# Tuning a nanobody against an Acinetobacter adhesin

The target, an Acinetobacter surface-adhesin E family protein: MNFKNVLILSICGLISTNSFSESNWELIGKNEVGVYYEIKPDSISSINQSYPRATHKAWIKSVVVEDKIQDGLAVGDYNLSLMYFDCENNTLGVKSSTNYVKQKNGTVKNILLTSYLSSMFDVIPGSIGNVVYDRVCN

The starting nanobody: QVQLVESGGGLVQAGGSLRLSCAASGSISIIDSMGWYRQAPGKERELVAAIILGDGKTYYADSVKGRFTISRDNAKNTVYLQMNSLKPEDTAVYYCAAERPLPLTFYWGQGTQVTVSS

Residues are numbered sequentially along each chain, not by an antibody scheme. The binder's CDR3 lies across target strands bearing V35, V64, M83 and L113, and reaches a helix beginning at I128. Its CDR2 and framework meet the target loop from F121 to S127.

All structures and binding effects here are computed, and none is measured. Each design mutates the running best and is compared with it.

## Design 1

Problem: Do S29→R, G54→R and L102→F strengthen the binder's hold?

Solution: Yes, predicted binding is much stronger. In CDR3, F102 keeps leucine's contacts with target V35, S62, V64 and L73 and adds I69, Y78 and N79, so the ring plausibly fills this largely hydrophobic pocket better. In CDR2, R54 newly reaches target E32, while R29 in CDR1 finds no steady partner. All three carry forward and share the credit.

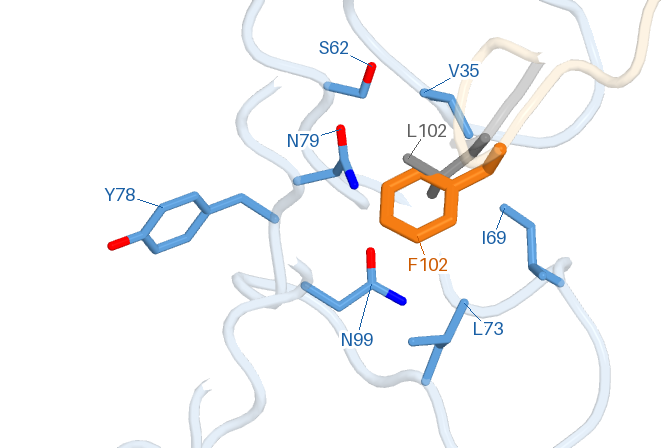
L102→F near target V35, L73 and Y78, with the old side chain gray, the new one orange and target residues blue. These views use one predicted model apiece and draw its polar contacts as dashes; a bond that most other predictions lack is treated as absent in the text.

## Design 2

Problem: What happens to affinity when A50→Y and F102→R are introduced?

Solution: Predicted affinity falls sharply. R102 forms a salt bridge with target D71 but gives up S62, L73, Y78 and N79. In CDR2, Y50 presses against target I124 and P125, which alanine only grazed. Lost pocket packing or crowding at the loop could be responsible.

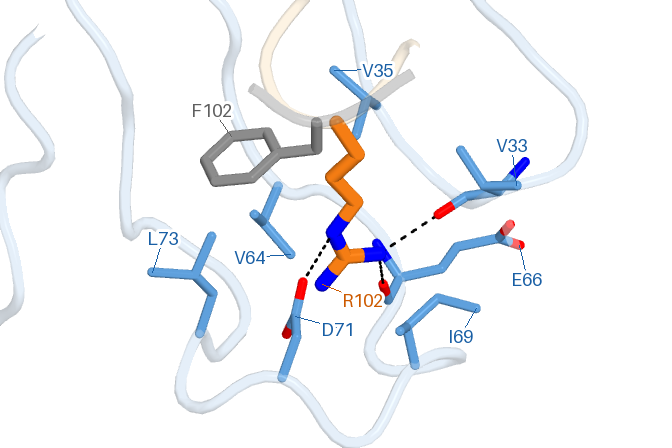
F102→R near target V35, D71 and L73.

## Design 3

Problem: Does the P101→K, F106→Y variant gain or lose affinity?

Solution: It gains predicted affinity. K101 keeps proline's backbone hydrogen bond to target Y37 and adds a salt bridge with target E32, a plausible source of the gain. Y106 retains phenylalanine's contacts with target L92, V94 and F121 but loses M83 and G129. Both CDR3 mutations join the running best.

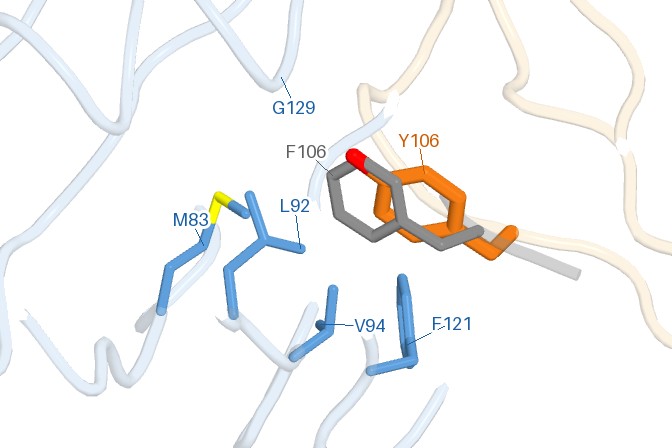
F106→Y near target L92, V94 and F121.

## Design 4

Problem: Do D32→T, S33→N and T105→H strengthen binding?

Solution: No, modelled binding gets much weaker. In CDR1, T32 removes a like-charge pairing with target E32 but loses aspartate's contact with I128. N33 and H105 stay as marginal as their predecessors. Binder E99 also loses hydrogen bonds to target S127 and I128, which may outweigh the relieved repulsion.

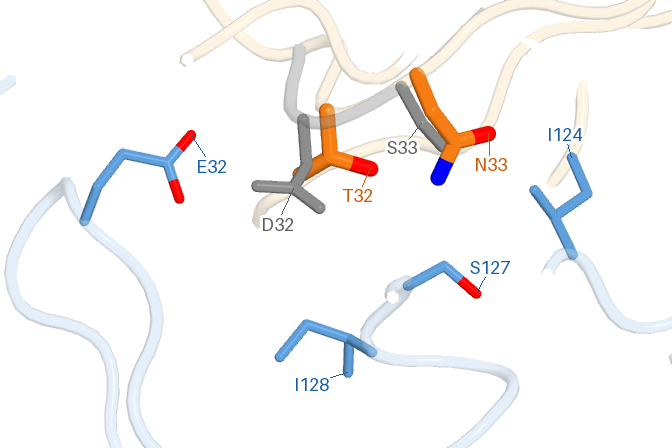
D32→T and S33→N near target E32, S127 and I128.

## Design 5

Problem: What do F102→V and T105→L do to affinity?

Solution: Predicted affinity holds about steady. Of the ring's pocket contacts, the small V102 keeps only target V35. L105 settles against target V94 and L113, where threonine just brushed V94. A loss and a gain may be cancelling, and neither mutation is kept.

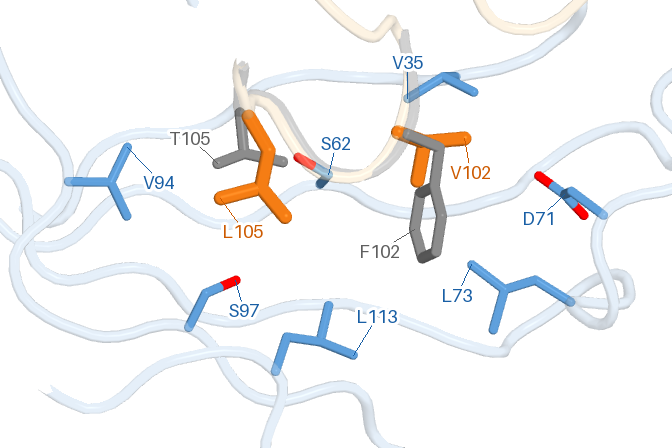
F102→V and T105→L near target V35, V94 and L113.

## Design 6

Problem: Does the R100→T, T105→L variant gain or lose affinity?

Solution: It gains affinity in the prediction. L105 again meets the hydrophobic target V94 and L113, now with F102 intact. R100 had no steady partner in the running best, and T100 only skims target I128. The contacts point to leucine, though removing arginine may also help. Both carry forward.

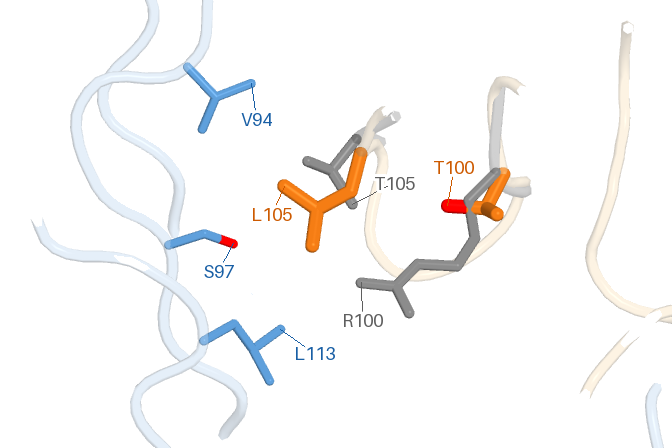
T105→L and R100→T, with target V94, S97 and L113.

## Design 7

Problem: Do D32→S, E99→T and L105→Q tighten the binder's grip?

Solution: No, predicted binding weakens. Binder E99 hydrogen-bonds to target S127 and the backbone of I128 and G129. A helix's first turn exposes backbone NH groups that suit a carboxylate, and the shorter, neutral T99 loses these bonds. S32 lets go of target I128, and Q105 trades hydrophobic contacts for a hydrogen bond to target T114.

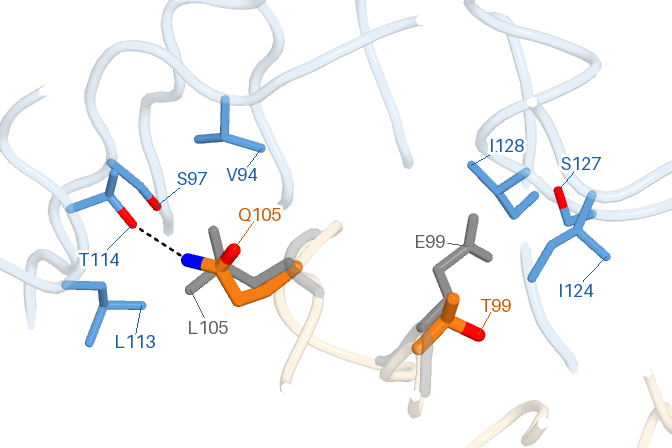
L105→Q and E99→T near target L113, T114 and S127.

## Design 8

Problem: How does affinity respond to R54→G and F102→P?

Solution: Computed affinity falls. G54 loses the hydrogen bond that arginine now makes to the target's G126 backbone. P102 touches target V35 and I69 but leaves most of the pocket, and proline may also constrain CDR3. Either mutation could explain the drop.

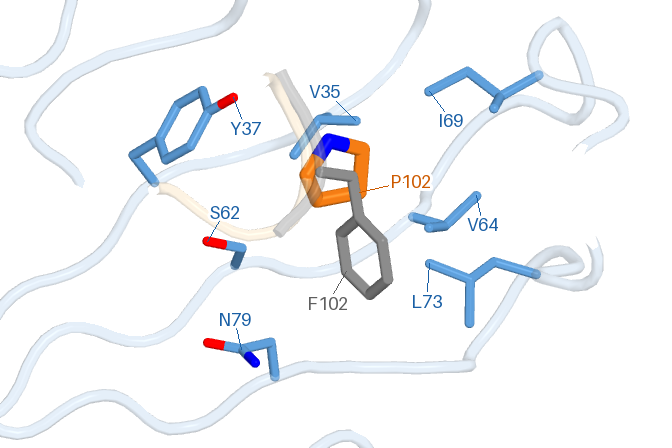
F102→P near target V35, I69 and L73.

## Design 9

Problem: Does the E99→V, L105→I variant gain or lose affinity?

Solution: It loses a great deal of predicted affinity. Valine's side chain cannot hydrogen-bond, so glutamate's links to target S127, I128 and G129 disappear. I105, branched closer to the backbone than leucine, loses target V94 and only grazes L113. The uncapped helix is the likelier cost, though neither mutation is isolated.

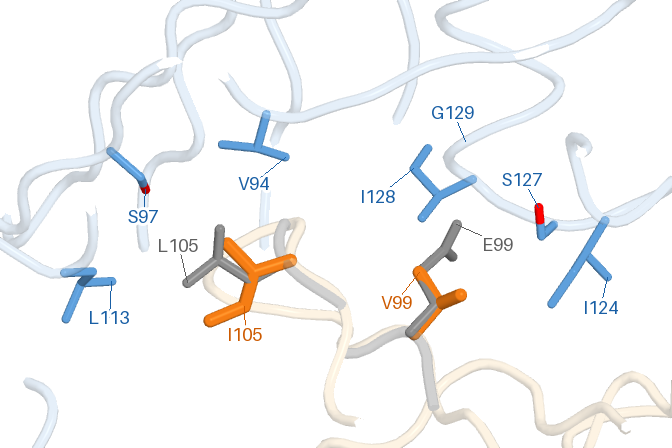
E99→V and L105→I near target S127, I128 and L113.

## Design 10

Problem: Do A50→V and I52→L strengthen binding?

Solution: No, binding is predicted to be far weaker. V50 touches target I124 as alanine did, while L52 keeps G126 but loses S127. Binder framework L47 also loses I124 and its backbone hydrogen bond to target D122. Even modest shape changes in CDR2 seem to unsettle the fit against this loop.

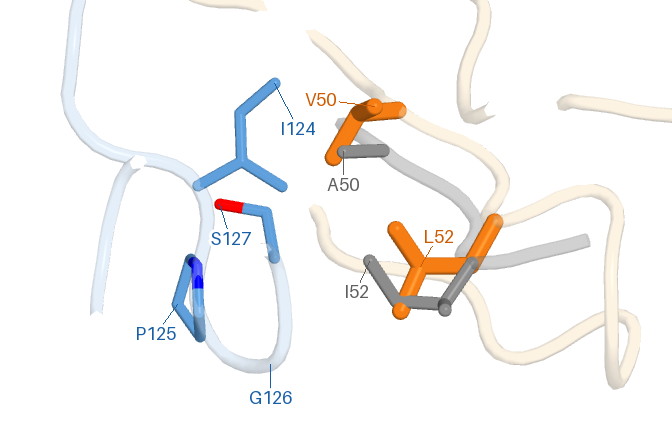
I52→L and A50→V beside target I124 to S127.

## Design 11

Problem: What happens to affinity with I52→A and Y106→F?

Solution: Modelled affinity drops steeply. A52 loses isoleucine's contacts with target G126 and S127, and nearby binder R54 loses its hydrogen bond to G126. F106 keeps tyrosine's partners, target L92, V94 and F121, so the gap at position 52 is the more evident suspect.

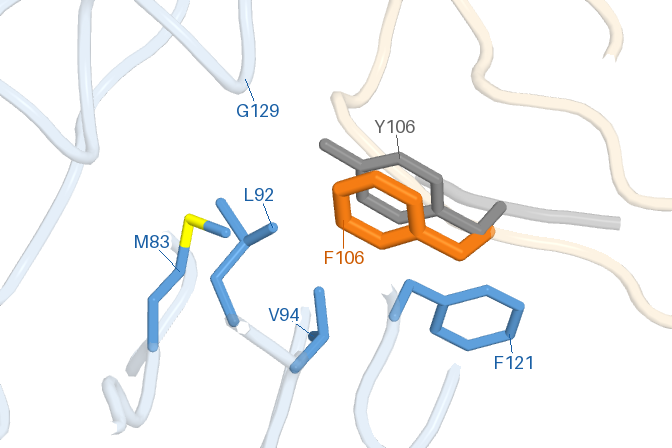
Y106→F near target L92, V94 and F121.

## Design 12

Problem: Does the S33→L, L105→S, Y106→M variant gain or lose affinity?

Solution: It loses predicted affinity. L33 makes firmer contact with target I124 than serine did. However, S105 gives up target L113 and scarcely reaches V94, and M106 keeps L92 and F121 but loses V94. Thinner coverage of this hydrophobic patch probably outweighs the added contact.

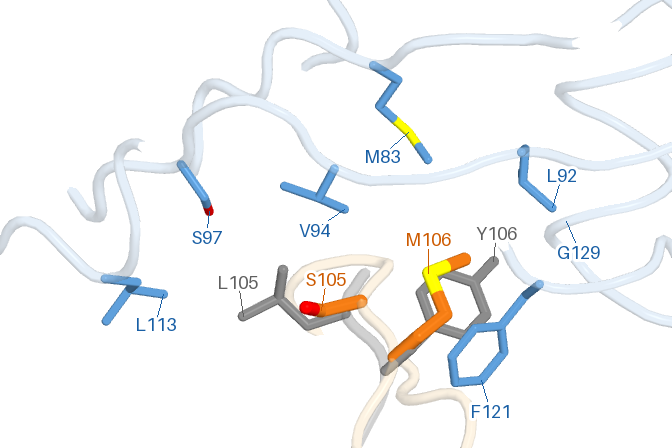
Y106→M and L105→S near target V94, L113 and F121.

## Design 13

Problem: Do S33→W and L104→F strengthen the binder's hold?

Solution: No, predicted binding stays roughly where it was. W33 leans on target I124, and F104 adds target G129 and V132 to leucine's M83 and I128. Binder L47 and I52 lose some contact with the target loop, perhaps offsetting this. The larger side chains are accommodated but not kept.

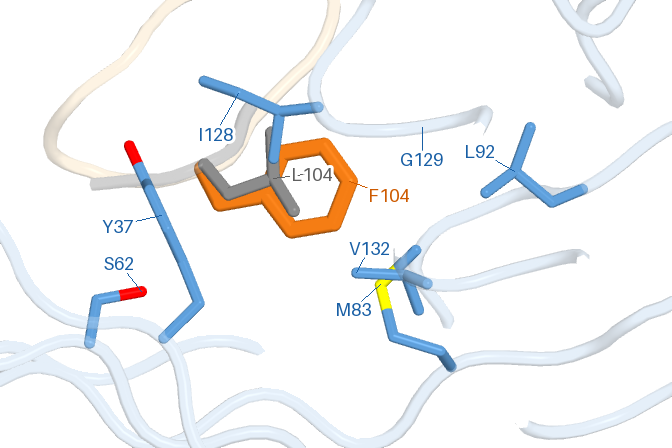
L104→F near target M83, I128 and V132.

## Design 14

Problem: What do D32→Y, E99→D and F102→H do to affinity?

Solution: Predicted affinity falls a long way. D99 keeps the charge but loses glutamate's hydrogen bonds at the target helix, suggesting that reach matters. H102 hydrogen-bonds to target S62 but loses V64, Y78 and N79, and Y32 drops aspartate's contact with target I128. Any of these could contribute.

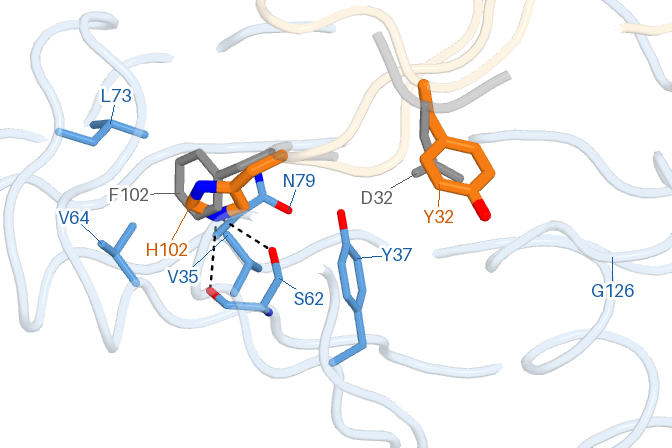
F102→H and D32→Y, with target S62, V64 and G126.

## Design 15

Problem: Does the S33→D, L105→N variant gain or lose affinity?

Solution: Neither; computed affinity is about unchanged. D33, like serine, hardly meets the target. N105 only skims target V94 and L113, and binder E99 loses its bond to S127, while binder L104 gains target Y37 and S62. The contacts don't clearly explain the tie, but leucine appears dispensable at 105. The running best stays.

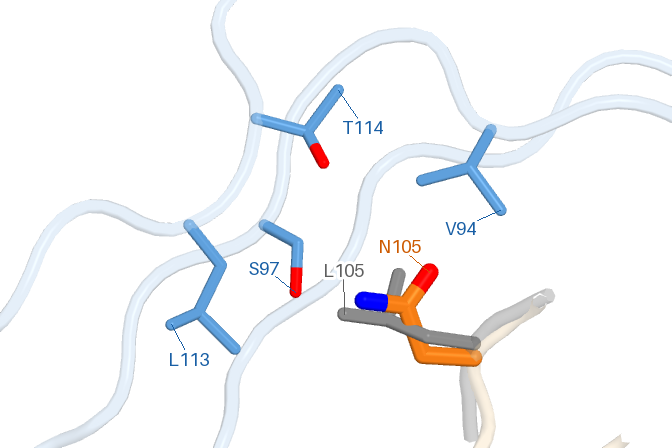
L105→N near target V94, S97 and L113.

## Design 16

Problem: Do A50→P and Y59→K strengthen binding?

Solution: No, predicted binding is much weaker. P50 still touches target I124 and K59 still touches P125, so the direct contacts explain little. Proline may distort the binder's strand, and lysine lacks the flat ring that suits packing against a target proline.

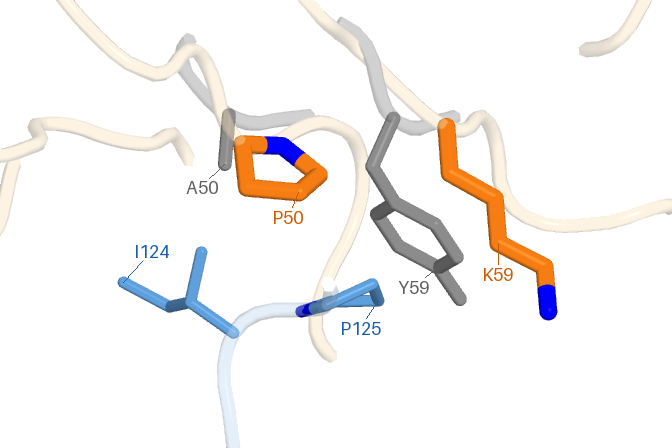
A50→P and Y59→K beside target I124 and P125.

## Design 17

Problem: What happens to affinity when K101→Y and L104→S are introduced?

Solution: Modelled affinity falls sharply. Y101 keeps the backbone bond to target Y37 and touches N31 and V33, but forfeits the E32 salt bridge. S104 loses target M83 and nearly all contact with I128. Charge pairing and hydrophobic packing go together here, so their costs cannot be separated.

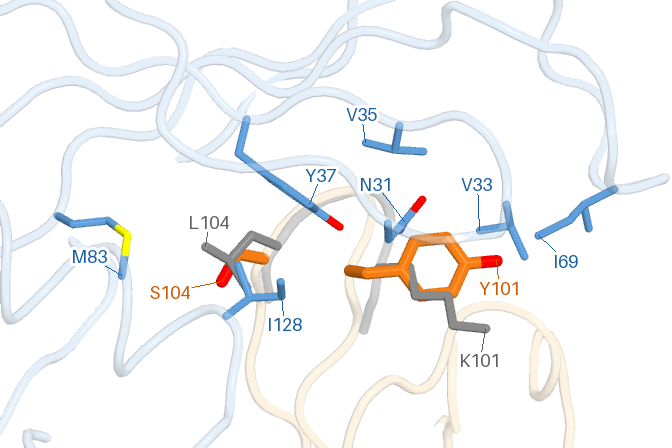
K101→Y and L104→S near target Y37, M83 and I128.

## What this target wants

The overall best is design 6, carrying S29→R, G54→R, R100→T, P101→K, L102→F, T105→L and F106→Y. It has a confidently modelled interface and is predicted to bind far better than the start.

Its sequence: QVQLVESGGGLVQAGGSLRLSCAASGSIRIIDSMGWYRQAPGKERELVAAIILRDGKTYYADSVKGRFTISRDNAKNTVYLQMNSLKPEDTAVYYCAAETKFPLLYYWGQGTQVTVSS

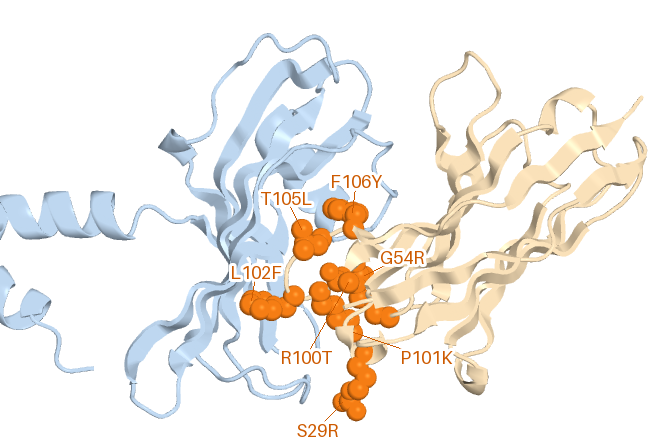
The final complex, with the target pale blue, the binder pale orange and the mutated side chains as orange spheres.

The predictions favor a CDR3 that combines hydrophobic coverage with well-placed charges. Binder E99 caps the target helix at I128, and K101 pairs with target E32. F102 fills the pocket around target V35, V64 and L73. Leucine or phenylalanine at 104 covers target M83 and I128, and an aromatic at 106 covers L92, V94 and F121. Leucine suits 105, though asparagine ties in one combination.

Along the target's F121 to S127 loop, they favor keeping binder A50, I52, R54 and Y59, backed by framework Y37, L47 and W108. In CDR1, position 33 is permissive, while every design replacing D32 fares worse despite that residue's nearby like charge.

Since mutations always come in groups, these assignments are inferences. The predictions argue against shortening or neutralizing binder E99, putting polar residues or proline at 102, stripping hydrophobic bulk from 104, and reshaping positions 50 and 52.